A loop phenylalanine, set beside a leucine and flanked by acidic residues, marked the site on this target, a cupin domain-containing protein from a Gammaproteobacteria bacterium. The binder was a nanobody, numbered here sequentially along its chain. All structures were computed, and every statement about binding came from a prediction, not an experiment.

Target: MHRNELGGVPLVLDPELLAGRGLEDAPAQVGREVGNPRRIVVAPEANPKTSMLFYGDVIVVVYESPPGTFELEDTLFDEYVHVLAGKLILTDRQGNVREVDTGDHVLVPKGFCGTWKMEGEVYRELVVAEKKTLMEDARAA

Starting nanobody: QVQLVESGGGLVQVGGSLRLSCVVSGSVRNVLSMGWYRQAPGKRREMVADILIFGLTVYAGSVKGRFTISRDNAKKTSYLQMNNVKPEDTGVYYCRLLSSDTYWGQGTQVTVSS

Predicted starting complex, target first:
Amino acid sequence: MHRNELGGVPLVLDPELLAGRGLEDAPAQVGREVGNPRRIVVAPEANPKTSMLFYGDVIVVVYESPPGTFELEDTLFDEYVHVLAGKLILTDRQGNVREVDTGDHVLVPKGFCGTWKMEGEVYRELVVAEKKTLMEDARAA
Amino acid sequence: QVQLVESGGGLVQVGGSLRLSCVVSGSVRNVLSMGWYRQAPGKRREMVADILIFGLTVYAGSVKGRFTISRDNAKKTSYLQMNNVKPEDTGVYYCRLLSSDTYWGQGTQVTVSS
């Protein structure tokens, strides 16, 4: 939902979407896109499913994927993640490991380099990230 | 150096279709978004369609269901498929790429005639 569609009314996030019902198929987001920093280490069996719950100065997304592992290099923004199903295992280049279980939260800071491992029957997360420059540039032009 | 070159603009009849292309030259890392914006005479430039992180697509309400954004990474090209065009779609269409910096094309004119 775009901010403009709300007219200032608070948005309650749809619990069906958070539970993984009604998500849309998304294209693969690794190795094929211009400037995509992700590299496949273990390919998920299928493409992810997503829903964008809010689009404004932040982006709020539900992302769901089968298990898999990517390598990330120099991410461009801070990313808040709430693990809704499965487990996320983050390993930095120094070998430090952070495990984030269902119900837990992690902030992945701008500039992260390391592996992003998704485990479980499915992996689902709620993501919040800043979109600050996209809207401002459009208005200034 | 990074350059964006739009093509495919022109004259199109109401209800018709047009496909815009934007070719990216140069080297770009860590793309946050790639999209299309438009500016009608006397109006501000507005977002038309954008491809964001995770491959999410966003459309202006006025074009939702009629326009489709896509990209071909091998060709470094973004496309805007415009279907069922209306007079209010008339304007200059700009390609935009956002990474650590913001890049704009020079624009391509779309004119919808009755």

Each step edited the best design so far and was compared with it. Edited residues belong to the binder, and their contact partners to the target.

The first step was F54G+R96S. Phe54 in CDR2 had rested against the target's Arg38, Tyr63 and Val127, while Arg96 in CDR3 had grazed Thr133 and Leu134. The pair was predicted to diminish binding sharply, and no reliable pose emerged. Removing two large side chains probably cost packing, though neither edit was isolated.

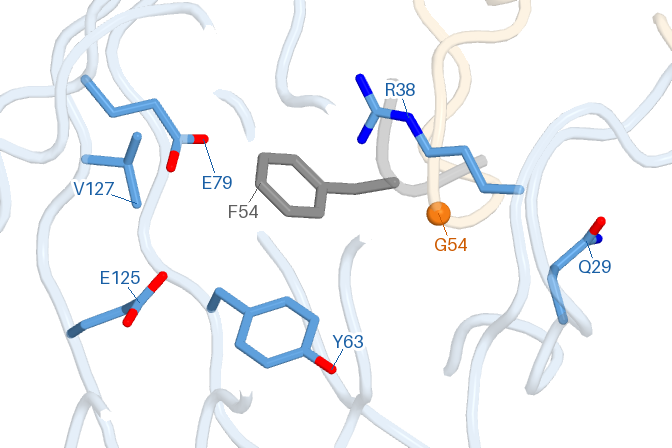
F54G beside target Arg38, Tyr63 and Val127, with the old side chain gray, the new residue orange and the target blue. Each close-up shows one of several predicted models, with close polar atoms joined by dashes; the discussion ignores those that don't recur across predictions.

Next came N30Y+Y59K. Asn30 in CDR1 had hydrogen-bonded to the backbone of Asp74 and touched Leu76; Tyr59 in CDR2 had no lasting contact. This variant underperformed badly in silico and could not be placed with confidence. Tyrosine may have been unable to reproduce the short amide's backbone bond.

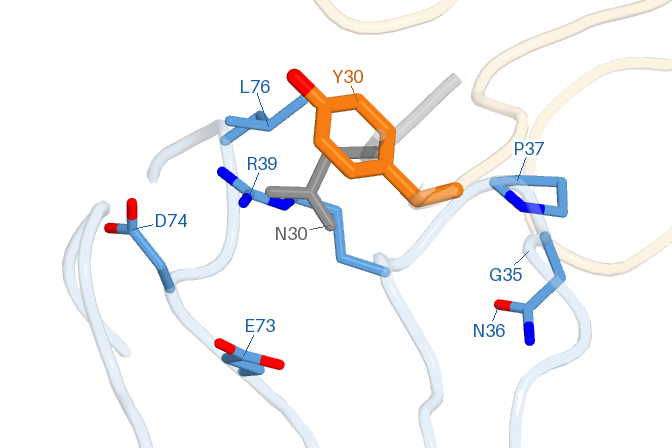
N30Y near target Glu73, Asp74 and Leu76.

F54M+L98W replaced Phe54, on Arg38, Tyr63 and Val127, together with CDR3's Leu98, which lay against helical Leu134. Predicted binding diminished. With the pose uncertain, no contacts could explain the loss.

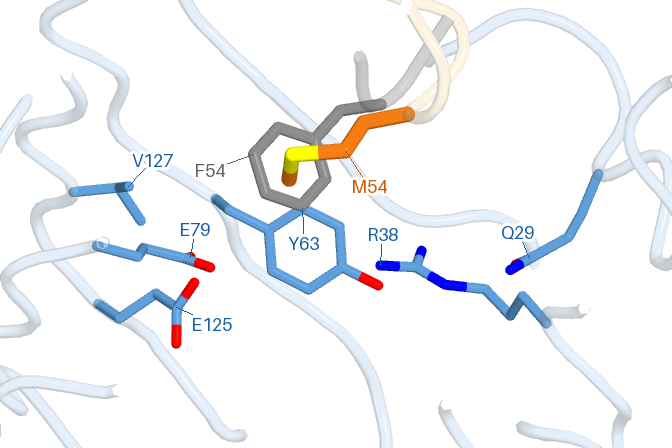
F54M near target Arg38, Tyr63 and Val127.

S100R changed a CDR3 serine that had only brushed Leu76. It performed about equally in silico and was not kept. Arg100 formed a salt bridge with Asp74 and leaned on Leu76, and the binder's Asn30 gained a bond to the Glu73 backbone. An exposed salt bridge may barely repay the cost of displacing water.

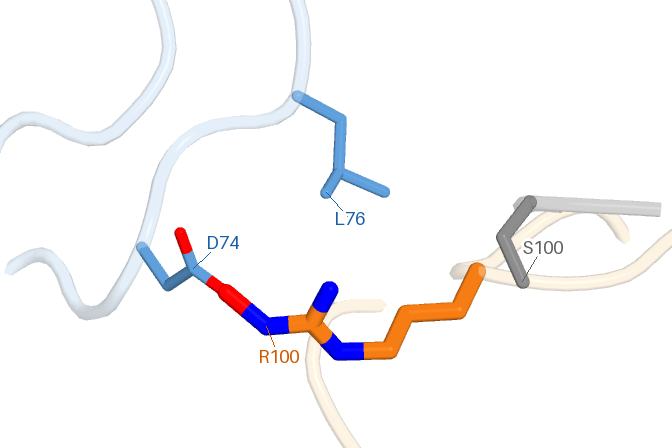
S100R with target Asp74 and Leu76.

L98F exchanged the leucine touching Leu134 for an aromatic ring. The design underperformed in silico and gave no dependable pose. Together with the tryptophan variant, this suggested that position 98 accommodated rigid bulk poorly.

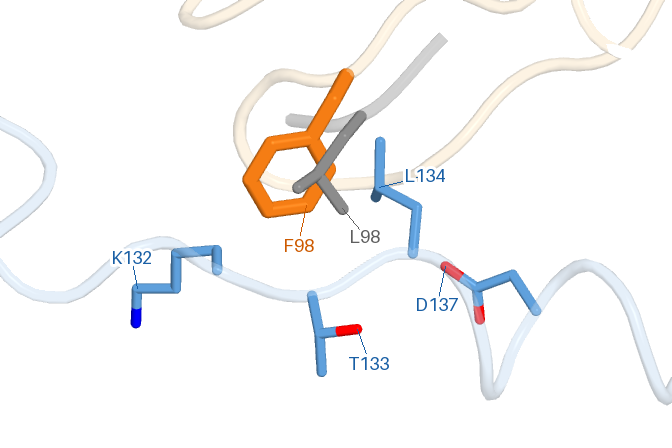
L98F near target Thr133, Leu134 and Asp137.

G55T+V58G altered CDR2, where Gly55 had skimmed Pro27 and Val58 had sat on the strand residues Met52 and Tyr55. A large drop in binding was predicted, again without a trustworthy pose. Threonine might have strained the turn, or glycine might have left the hydrophobic strand surface uncovered.

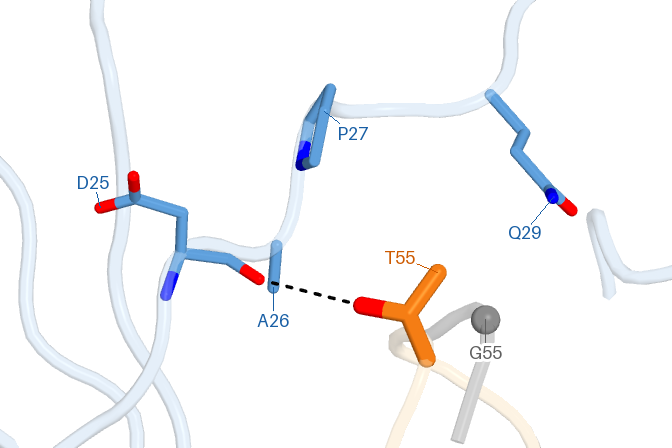
G55T near target Ala26, Pro27 and Gln29.

L98K+S100R combined changes to Leu98, against Leu134, and Ser100, at the edge of Leu76. The pair was predicted to boost binding greatly and became the best design so far. In a shifted pose, Lys98 lay along Met135 and Glu136, Arg100 bridged to Asp74, and the binder's Leu32 and Ile53 reached Leu134. Since S100R alone had been neutral, lysine probably drove the gain, perhaps with help from Arg100. Its flexible, positive side chain plausibly suited this acidic stretch.

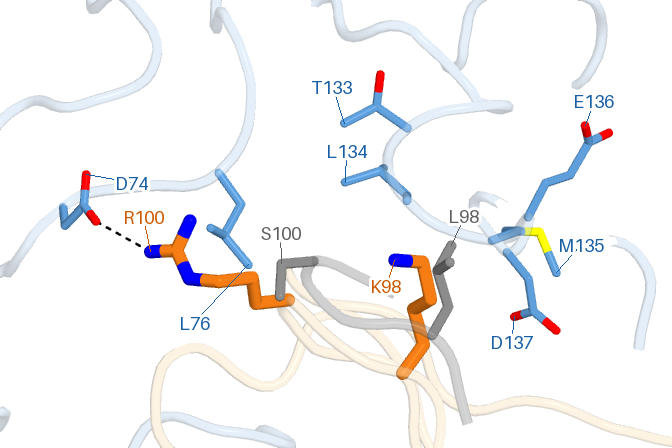
L98K+S100R with target Asp74, Leu76 and Leu134 to Asp137.

L32Y+V58S followed. Leu32 in CDR1 had nestled among Leu76, Phe77 and Leu134, and Val58 had touched Tyr55. The variant underperformed by a wide margin in silico. Tyr32 kept those neighbors and bonded to the Leu76 backbone, and Ser58 stayed on Tyr55. However, the binder's Asn30 lost its Asp74 bond and Leu76 contact, so the larger ring may have pushed the target loop away.

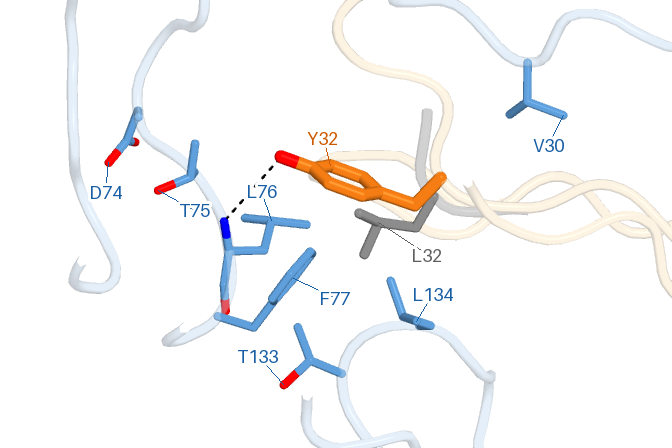
L32Y among target Leu76, Phe77 and Leu134.

S27Y+N30F changed two CDR1 residues: Ser27, barely reaching Gly35, and Asn30, bonded to the backbones of Glu73 and Asp74. The edits were predicted to diminish binding. Tyr27 hydrogen-bonded to Asn36, and Phe30 contacted Arg32, Thr75, Leu76 and Phe77. The added packing apparently did not replace the asparagine's backbone bonds.

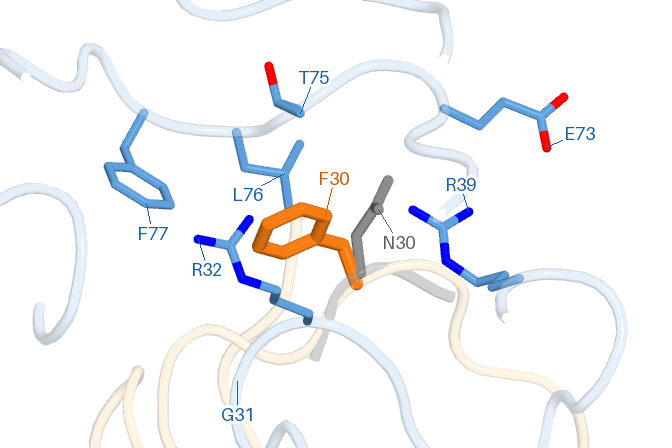
N30F with target Arg32, Glu73, Leu76 and Phe77.

L32W+R96M replaced Leu32, in its hydrophobic cluster, and Arg96, which by then bonded to the Met135 backbone and paired with Asp137. Predicted binding fell steeply. The pose moved, Trp32 spread onto Pro37 and Thr75, and Met96 simply rested on Glu136. The binder's Asn30 lost its bonds to Glu73 and Asp74. Crowding and the missing charge could both have contributed.

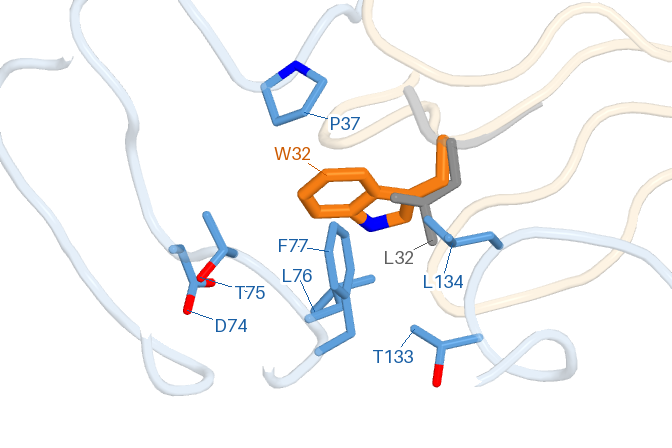
L32W with target Pro37, Leu76, Phe77 and Leu134.

In S33F+I51V, the outgoing CDR1 serine had lightly touched Val30 and Leu134, and the CDR2 isoleucine had pressed on Val30. The result underperformed heavily in silico. Phe33 hardly reached Thr133, Val51 had no stable partner, and the binder's Leu32 and Ile53 left Leu134 as the pose changed. The ring may have wedged the surfaces apart while valine fell short.

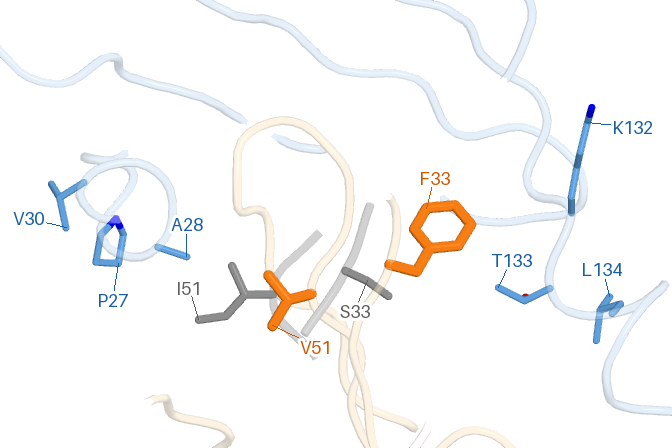
S33F+I51V near target Val30, Thr133 and Leu134.

R29Q+L32I edited CDR1 at Arg29, salt-bridged to Glu73, and Leu32, on Leu76, Phe77 and Leu134. Diminished binding was predicted. Ile32 retained the same partners, but Gln29 found none, and the binder's Asn30 lost its Asp74 bond. The lost salt bridge was a likely cause, although isoleucine's different branching could also have mattered.

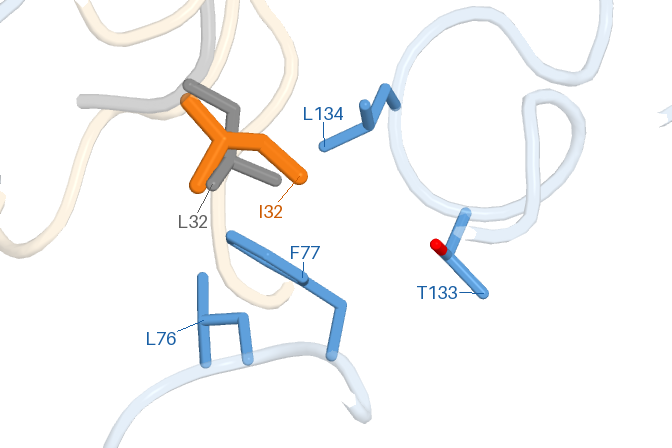
L32I with target Leu76, Phe77 and Leu134.

F54R replaced the ring that now contacted Val61, Tyr63, Phe77 and Val127. It outperformed the best design so far in silico and was carried forward. Arg54 still lay against Tyr63 and Val127, and added salt bridges to the strand residues Glu79 and Glu125, despite the target's Arg32 nearby. Arginine seemed to serve both the nonpolar walls and the acids of this pocket, as glycine and methionine could not.

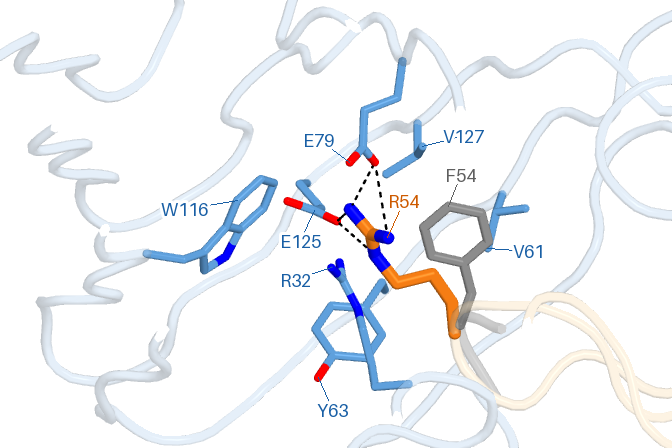
F54R with target Arg32, Tyr63, Glu79, Glu125 and Val127.

R96Q+K98N changed Arg96, bonded to the Met135 backbone, and Lys98, lying along Leu134, Met135 and Glu136. These edits were predicted to diminish binding severely. In a displaced pose, Gln96 only grazed Leu134, Asn98 moved to Lys132, and the binder's Ser33 lost its bond to the Leu134 backbone. Shorter, neutral side chains probably held this acidic segment poorly.

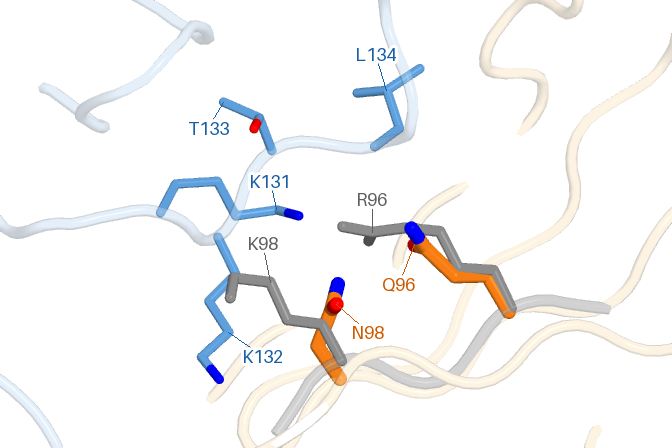
R96Q+K98N near target Lys132, Thr133 and Leu134, with the old binder laid onto the new pose.

L56P+T57I altered CDR2, where Leu56 had covered Met52 and Val61 and Thr57 had just reached Met52. The pair was predicted to boost binding and was kept. Both new residues made much the same contacts as before, so contacts did not explain the gain. Proline may have stiffened the loop near the binder's Arg54, but it was not tested alone.

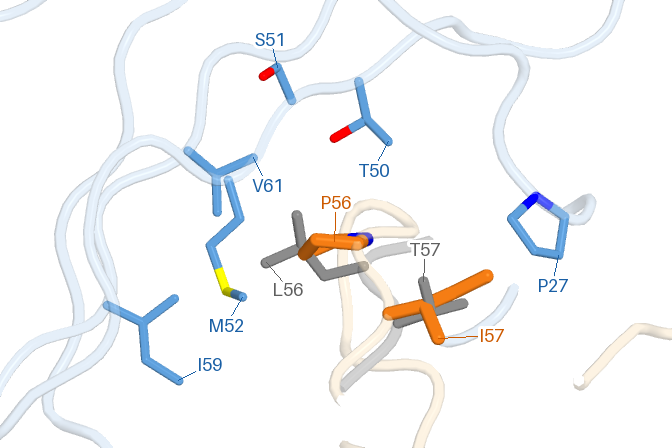
L56P+T57I with target Met52, Ile59 and Val61.

The best design overall carried F54R+L56P+T57I+L98K+S100R. It far outperformed the starting nanobody in silico, with a confidently modelled interface.

Final nanobody: QVQLVESGGGLVQVGGSLRLSCVVSGSVRNVLSMGWYRQAPGKRREMVADILIRGPIVYAGSVKGRFTISRDNAKKTSYLQMNNVKPEDTGVYYCRLKSRDTYWGQGTQVTVSS

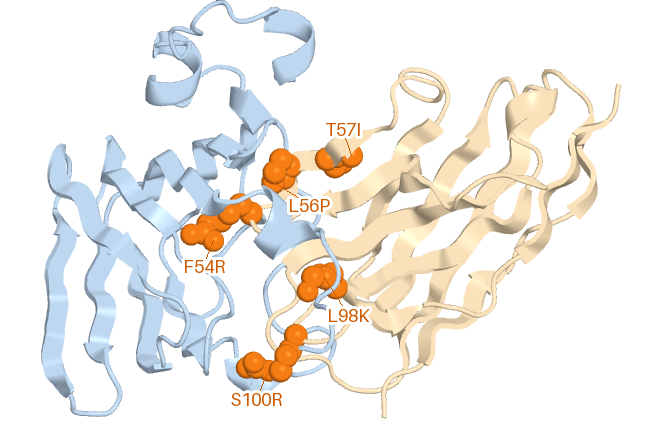
The final complex, with the target pale blue, the binder pale orange and side chains that differ from the start as orange spheres.

For this target, the predictions favored a compact hydrophobic center with long, positive side chains around it. The binder's Leu32 and Ile53 covered the target's Phe77 and Leu134, while Pro56 and Val58 covered its Met52 surface. Arginine was favored at binder position 54, facing Glu79 and Glu125, as were Arg96 and Lys98 along the target's Met135 to Asp137. The binder's Arg29 paired with Glu73, and its Arg100 with Asp74, though the latter gave no gain alone. Small polar residues at binder positions 30 and 33 supplied hydrogen bonds to the target backbone.

The predictions argued against aromatic bulk at binder positions 30, 32, 33 and 98, against shrinking Ile51 or Val58, and against neutralizing positions 29, 96 and 98. Most of those warnings came from paired edits, so they applied more firmly to the combinations than to any single residue.